# Mutating an antibody against myosin-IXb

The target was the Ras-associating domain of human unconventional myosin-IXb: AAYHLHIYPQLSTTESQASCRVTATKDSTTSDVIKDAIASLRLDGTKCYVLVEVKESGGEEWVLDANDSPVHRVLLWPRRAQDEHPQEDGYYFLLQERNA

The starting Fv, with heavy (HC) and light (LC) chains each numbered sequentially: VH: QVQLVQSGAEVKKPGSSVKVSCKASGYTLNRGSLSWVRQAPGQGLEYLGYINVIRDRTNYNDKFKGRVTITADKSTSTAYMELSSLRSEDTAVYYCARYDVVRGLDSTGVWGQGTMVTVSS VL: DVVMTQSPLSLPVTLGQPASISCRSSQSLLDSHGDNSLYWFQQRPGQSPRRLIYKASNRDSGVPDRFSGSGSGTDFTLKISRVEAEDVGVYYCMQTLELPNTFGQGTKLEIK

In silico complex, binder last:
């Protein structure tokens, strides 16, 4: 099944930065999702980016490895019965720029 | 070096409001959530709420819902906590804090120096 | 709300002796990564809290190795292998699994 991942950019030079939604499946890798996010956000593709999972309640961050499945992470996130977008209530993804 | 520097002590009358500021330096507010915690004299720590600037999201402890408002100004890297309808039991030191782990960054758990708010007639 | 219960609430210790502080949560603190969402803070007299331990067992930078955290799920322990005079203060556990984040009542460590 297809999933729509909400990606929030956390970049060094933005005053305001729109988020994007990336369509992915269980087989999509972190690298695939990053590539699609770069394209959707019209970012500089020559820079290095990482995808980061964040737990909102405590702010804990985990950098996903290039071959991880972001959809598989979403499937492990707790769900609230009344939430339309449960990944936005407890966990979310950041796209961070890293030094090469 | 990450630092959180808070505004100075305040003395307020019951029924009024207070707004405490928390200026972040050494990073931008768009890293993780910034929480507010208070400590009444001789008492333990109590969570008020947080703001996540990237998601433009806040969370409030239901105990304070309706009286607490947390905001942020990205341009000044400053967060604010406003507590309205003050009562004497709101007398406490108010802290802003980041107690999260940020992998691959220098950020460690950091608390502001605290802001004493005294509510008295 | 997740209830965090510390024991003891008052802990007098002889210098150089070990100290142990227990923290129990009303529900498991394991998150979707298998990490325990449990932190330990130290508050020295007149100071802001300071993080000691994150994710139950990881020492923060600059924290002496005489401090250690252990436990998983609902039962957690902070240990000080040899108490020093500078260790006087109040120690809090805190959970970040669920909102509102909640703290234990605090354990006041004193030198007797």
């Amino acid at each position: 099944a297809a999933y729509h991942l909400h990606i929030y950019p956390q970049l060094s030079t933005t005053e305001s930065q729109a988020s994007c939604r990336v369509t992915a499946t269980k087989d999509s890798t972190t690298s695939d999702v990053i590539k699609d996010a770069i394209a959707s956000l019209r970012l500089d593709g020559t820079k290095c980016y990482v995808l980061v999972e964040v737990k909102e309640s405590g702010g804990e961050e985990w950098v996903l490895d290039a071959n991880d499945s972001p959809v598989h992470r979403v499937l492990l996130w707790p769900r609230r019965a009344q939430d339309e977008h449960p990944q936005e209530d407890g966990y979310y993804f950041l796209l961070q720029e890293r030094n090469a | 070096q990450v630092q959180l520097v808070q505004s100075g002590a305040e003395v307020k009358k019951p029924g009024s409001s207070v707004k405490v500021s928390c200026k972040a330096s050494g990073y931008t507010l768009n890293r993780g959530s910034l929480s507010w915690v208070r400590q009444a004299p001789g008492q333990g720590l109590e969570y008020l709420g947080y703001i996540n600037v990237i998601r433009d999201r806040t969370n409030y402890n239901d105990k304070f819902k309706g009286r607490v408002t947390i905001t942020a100004d990205k341009s000044t890297s400053t967060a604010y906590m406003e507590l309205s309808s003050l009562r004497s039991e709101d007398t406490a030191v108010y802290y802003c804090a980041r107690y999260d782990v940020v992998r691959g960054l220098d950020s460690t758990g950091v608390w502001g120096q605290g802001t004493m708010v005294t509510v008295s007639s | 709300d997740v209830v965090m219960t510390q024991s003891p609430l008052s802990l007098p210790v002889t210098l150089g002796q070990p100290a142990s502080i227990s923290c129990r949560s009303s529900q498991s603190l394991l998150d979707s990564h298998g990490d325990n969402s449990l932190y330990w803070f130290q508050q020295r007299p007149g100071q802001s809290p300071r993080r000691l331990i994150y994710k139950a067992s990881n020492r923060d930078s600059g924290v002496p190795d005489r401090f250690s955290g252990s436990g998983s799920g609902t039962d957690f322990t902070l240990k000080i292998s040899r108490v020093e005079a500078e260790d006087v203060g109040v120690y809090y556990c805190m959970q970040t699994l669920e909102l509102p984040n909640t703290f234990g009542q605090g354990t006041k460590l004193e030198i007797k």

Nothing was measured in a laboratory; every structure and outcome was a computed prediction.

## Step 1

For HC I54V+R103Y with LC T96K, predicted affinity was similar to that of the parent, the best design so far. HC Tyr103 kept arginine's contact with target Val63 and added Glu61, Gln96 and Arg98, while HC Val54 still touched target Tyr8. LC Lys96 lost threonine's hydrogen bonds to target Ser57 and Glu60. Gains and losses may have cancelled, and the parent stayed.

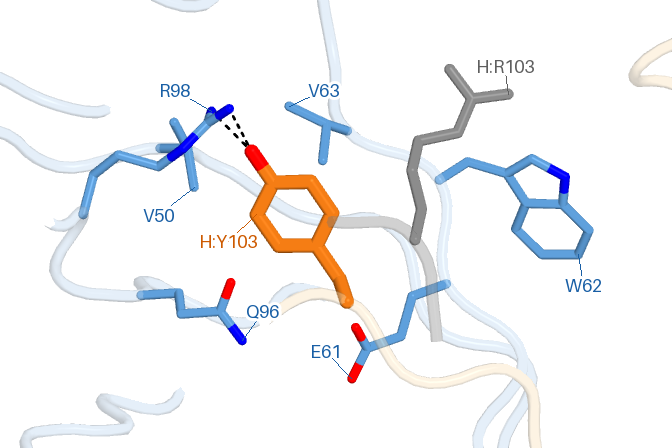
HC R103Y near target Glu61, Val63 and Arg98, with the old side chain gray, the new one orange and target residues blue. In every panel, a dashed line is a polar contact in that particular model; the description keeps to bonds found in a majority of the models.

## Step 2

All told, HC R31H+R55Y was predicted to bind far more weakly and was dropped. HC Arg55 had lain against target Tyr8 and Tyr92 and formed a salt bridge with Glu56, whereas HC Arg31 only grazed target Gln10. This made R55Y the likelier cause, although the variant could not be placed reliably.

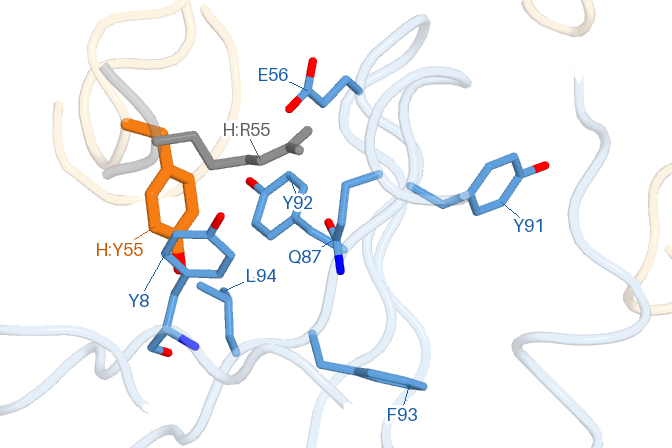
HC R55Y with target Tyr8, Glu56 and Tyr92.

## Step 3

With HC Y99W+R103H+G104Y in place, predicted binding rose slightly, giving a new parent. HC Trp99, like tyrosine, rested on target Gly58, where the absence of a side chain lets a flat ring approach the backbone. HC His103 gave up target Val63 and, like HC Tyr104, only brushed Glu61. These contacts did not clearly explain the gain.

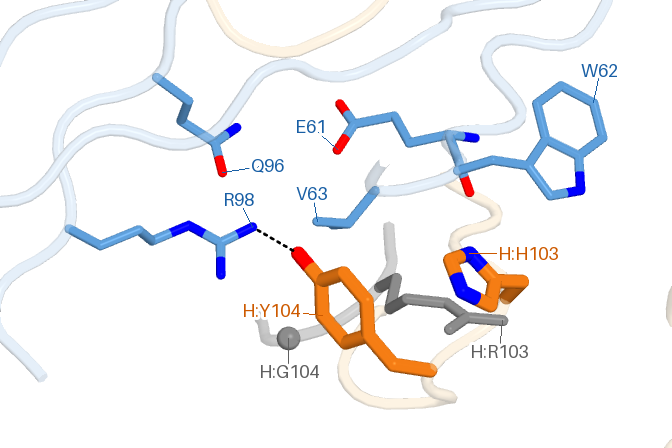
HC R103H+G104Y near target Glu61 and Gln96, with the old binder laid onto the new pose.

## Step 4

After HC R31E+L105G, predicted affinity was about the same, and the parent stayed. Reversing the charge of HC Arg31 removed its salt bridge to target Glu61, while HC Arg57 gained one to target Glu88, perhaps compensating. HC position 105 made no lasting contact either way.

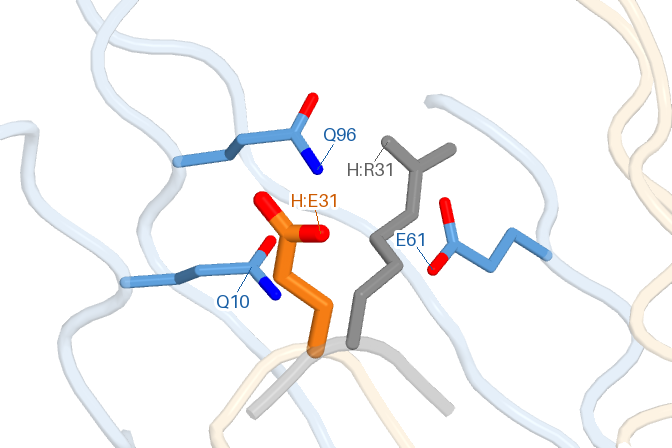
HC R31E with target Gln10 and Glu61.

## Step 5

If HC S33P+N52D+R55I+V102T was made, binding was expected to be better, and this variant became the parent. HC Pro33 settled against target Glu56 and Gly59, where serine had only skimmed Glu56. HC Ile55 surrendered arginine's salt bridges but still touched target Tyr8, Glu56 and Tyr92. HC Asp52 kept the hydrogen bond to target Tyr92 and added packing there, despite Glu56's nearby negative charge. HC Thr102 lost valine's contact with target Glu61. Closer fit may have outweighed charge pairing, but no mutation was tested alone.

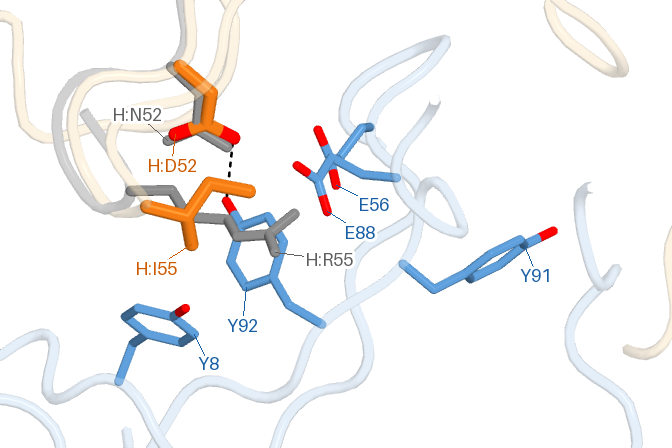
HC N52D+R55I with target Tyr8, Glu56 and Tyr92.

## Step 6

The HC R31E+I55R+W99F+H103Q variant's predicted affinity decreased sharply, and it was discarded. The pose shifted, and the restored HC Arg55 paired with target Glu61, away from Tyr8 and Tyr92. HC Phe99 lost target Gly58, HC Asp52 lost target Tyr92, and HC Glu31 and Gln103 made no stable contact. The new salt bridge apparently could not replace the lost packing.

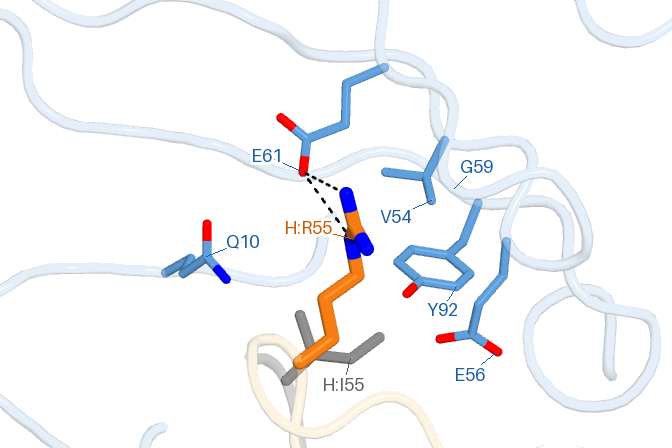
HC I55R near target Glu56, Glu61 and Tyr92, with the old binder laid onto the new pose.

## Step 7

For HC I54Y+W99Q with LC T96K+L97D, predicted affinity was lower, so the parent stayed. In a shifted pose, HC Tyr54 hydrogen-bonded to the backbone of target Pro9, and LC Asp97 formed a salt bridge with target Lys55. However, HC Gln99 left target Gly58, and LC Lys96 lost the bonds to target Ser57 and Glu60. The original grip on this turn probably mattered more than the additions.

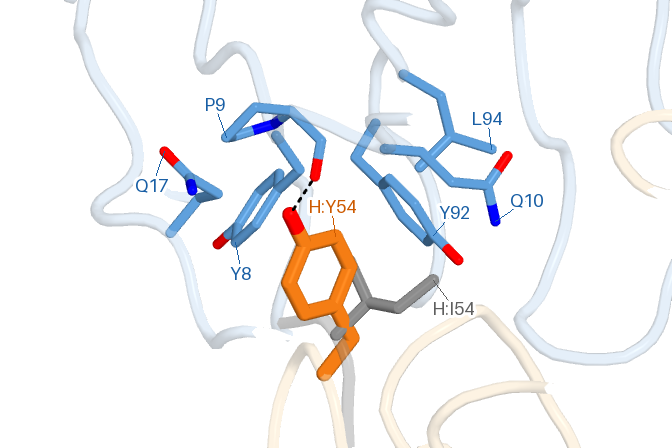
HC I54Y with target Tyr8, Pro9 and Leu94.

## Step 8

All told, HC I54L+D100R was predicted to bind no differently and was not kept. HC Leu54 stayed on target Tyr8, exchanging Leu94 for Tyr92. HC Asp100 had touched target Gly59 and the like-charged Glu60; arginine instead formed a salt bridge with Glu61. Better charge matching may have been offset by lost packing.

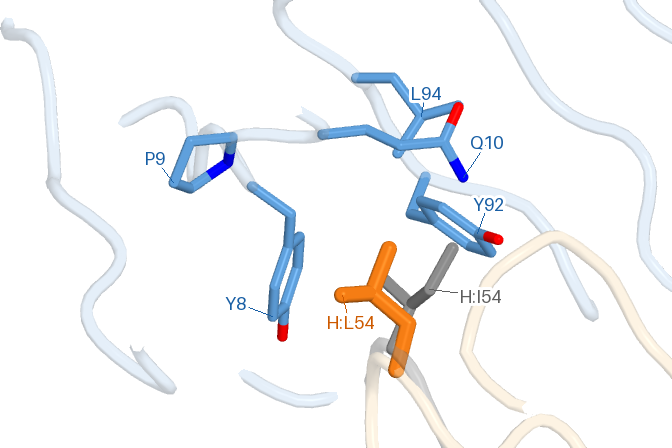
HC I54L with target Tyr8, Tyr92 and Leu94.

## Step 9

With HC I55Y+R57K+W99S and LC H33Q in place, predicted binding fell steeply, and the parent stayed. Each replaced residue had engaged the target: HC Ile55 at Tyr8 and Tyr92, HC Arg57 at Glu56, HC Trp99 at Gly58, and LC His33 at Glu53, Trp62 and Arg73. No dependable pose emerged, and the damage could not be apportioned.

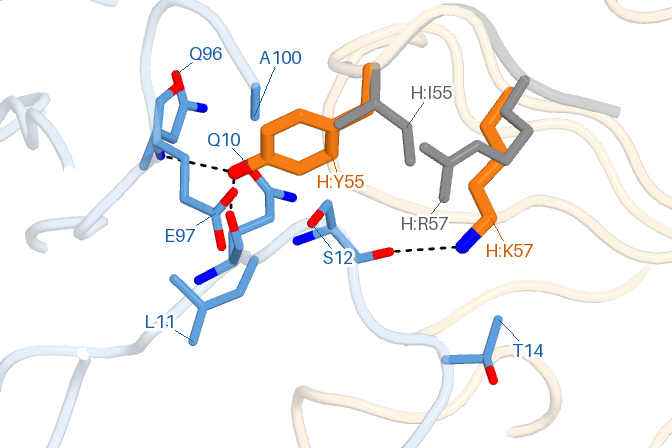
HC I55Y+R57K near target Gln10, Ser12 and Gln96, with the old binder laid onto the new pose.

## Step 10

After HC D100S with LC H33Q+N101T, predicted affinity was far lower, and the variant was dropped. Its pose was uncertain. LC His33 had hydrogen-bonded to target Glu53 and Arg73 while lying against Trp62, a combination that flexible, ringless glutamine may not reproduce. H33Q also featured in step 9, but losing the contacts of HC Asp100 with target Gly59 and Glu60, or of LC Asn101 with Ser57, could have contributed.

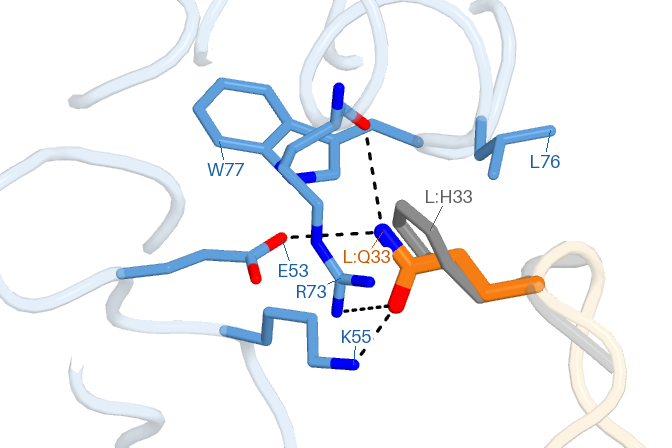
LC H33Q near target Glu53 and Arg73, with the old binder laid onto the new pose.

## Step 11

If HC H103Y and LC S32W+S37Q were made, binding was expected to be poorer, so the parent stayed. LC Trp32 spread across target Glu53, Arg73, Leu76, Trp77 and Tyr91 but lost serine's hydrogen bond to Arg73. LC Gln37 switched its hydrogen bond from target Lys55 to Glu60, and HC Tyr103 found no steady partner. The extra bulk may have disturbed the fit elsewhere, since HC packing on target Glu56 diminished.

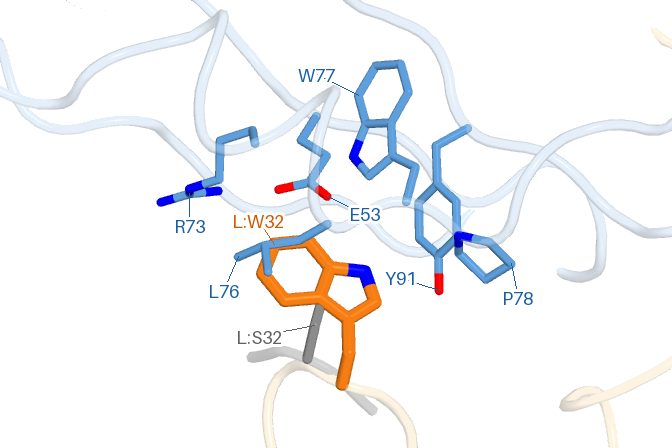
LC S32W with target Arg73, Leu76, Trp77 and Tyr91.

## Step 12

The HC R57H+D100R variant's predicted affinity was maintained, leaving the parent in place. HC His57 replaced the salt bridge to target Glu56 with a hydrogen bond and also reached Glu88. HC Arg100 again paired with target Glu61. In this combination, the salt bridge to Glu56 seemed dispensable.

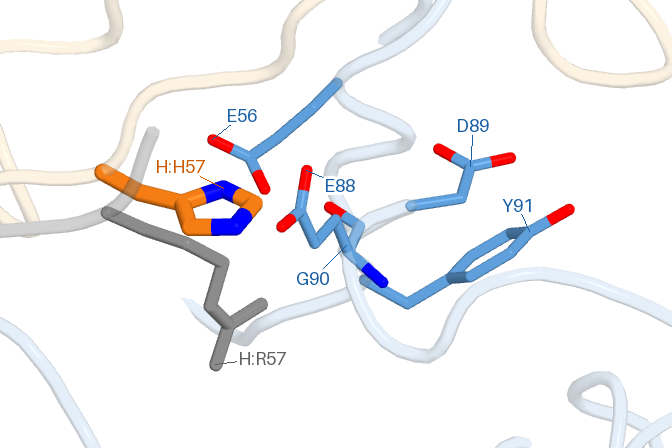
HC R57H with target Glu56 and Glu88.

## Step 13

For HC R31N with LC S32T, predicted affinity was slightly higher, and both mutations were carried forward. LC Thr32 preserved serine's hydrogen bond to target Arg73 and contact with Leu76, adding a bond from its own backbone to Arg73. Threonine's branching may have steadied the loop against this helix. HC Asn31 lost a marginal contact with target Gln10, and its share in the gain was unresolved.

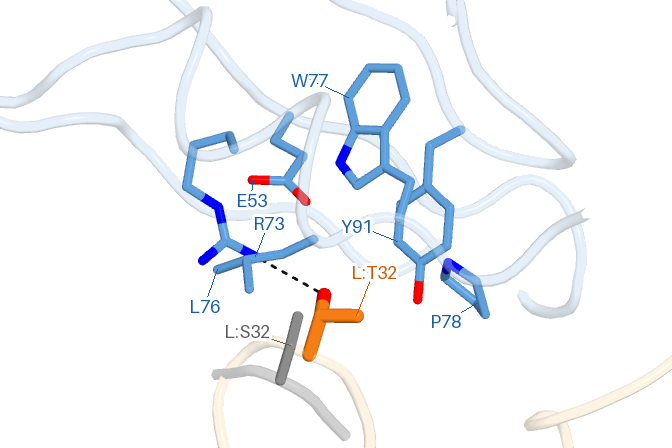
LC S32T with target Arg73 and Leu76.

## Step 14

All told, HC D100R with LC D35L was predicted to bind more weakly and was rejected. HC Arg100 traded packing on target Glu60 for the Glu61 salt bridge. LC Leu35 touched target Trp62 but could not accept its hydrogen bond as aspartate had. Since D100R had been tolerated in other combinations, D35L was the likelier cause.

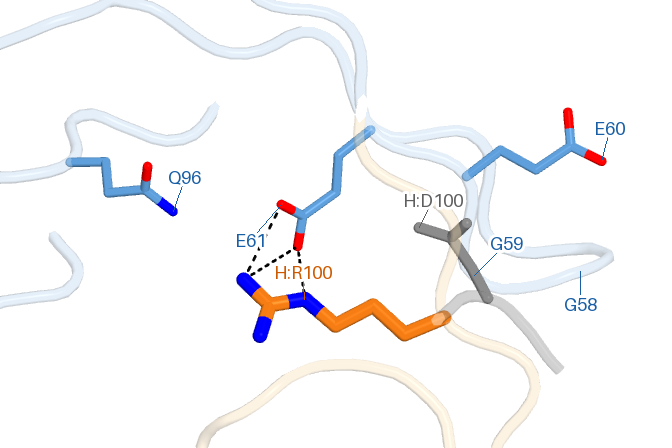
HC D100R with target Glu60 and Glu61.

## Step 15

With HC R57H+D100R+H103Q and LC L30V in place, predicted binding stayed level, and the parent remained. HC His57 hydrogen-bonded to target Glu56 and HC Arg100 paired with target Glu61, as in step 12. HC Gln103 only grazed target Val63, and LC Val30 made no lasting contact. HC Trp99 slipped off target Gly58 without a net penalty.

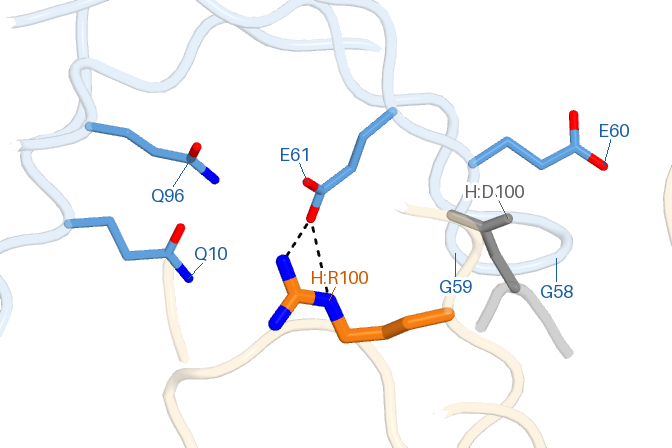
HC D100R with target Gly58, Glu60 and Glu61.

## Step 16

After HC D100H with LC D35F, predicted affinity was about the same, and neither mutation was kept. HC His100 lay against target Gly59 and Glu60. LC Phe35 replaced the hydrogen bond to target Trp62 with packing. An aromatic ring may compensate there better than leucine, though the accompanying HC mutations differed.

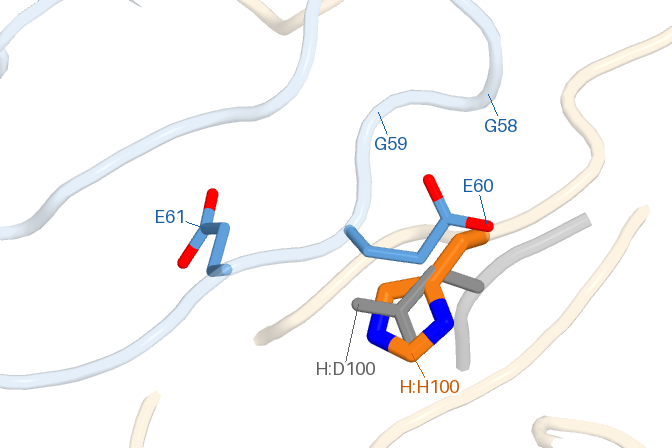
HC D100H with target Gly59 and Glu60.

## The final design and what the target favored

The best design came from step 13: VH: QVQLVQSGAEVKKPGSSVKVSCKASGYTLNNGPLSWVRQAPGQGLEYLGYIDVIIDRTNYNDKFKGRVTITADKSTSTAYMELSSLRSEDTAVYYCARWDVTHYLDSTGVWGQGTMVTVSS VL: DVVMTQSPLSLPVTLGQPASISCRSSQSLLDTHGDNSLYWFQQRPGQSPRRLIYKASNRDSGVPDRFSGSGSGTDFTLKISRVEAEDVGVYYCMQTLELPNTFGQGTKLEIK

It carried HC R31N+S33P+N52D+R55I+Y99W+V102T+R103H+G104Y and LC S32T. It was predicted to bind far better than the start, with moderate confidence in the modelled interface.

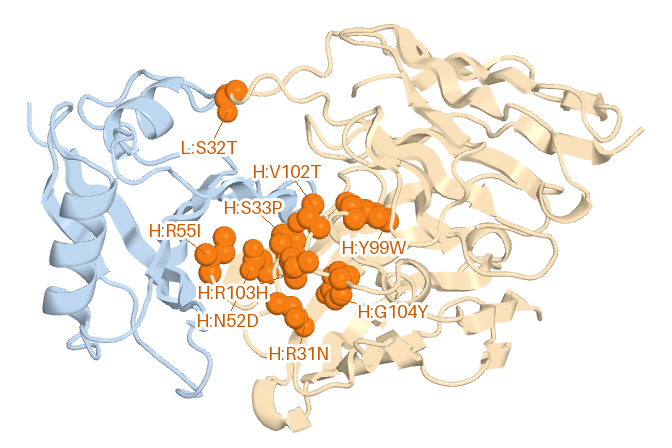
The final complex, with the target pale blue, the binder pale orange and side chains that differ from the start as orange spheres.

The predictions favored aliphatic side chains at HC 54 and 55 against target Tyr8, Tyr92 and Leu94, with HC Asp52 bonding to Tyr92. The target's turn from Glu56 to Gly59 suited close packing by HC Pro33 and Trp99, with hydrogen-bond donors at HC 50 and 57 for Glu56. They also favored LC His33 among target Glu53, Trp62 and Arg73, and small hydroxyl residues at LC 32, 37 and 96 facing target Arg73, Lys55 and Glu60, respectively. LC 35 accepted aspartate or phenylalanine beside target Trp62, and HC 100 and 103 tolerated several chemistries.

The predictions disfavored combinations containing HC Tyr55, a smaller replacement for HC Trp99, LC Gln33, LC Leu35 or extra bulk at LC 32 and 37, although none was tested alone. Added salt bridges brought no predicted gain when established packing was lost.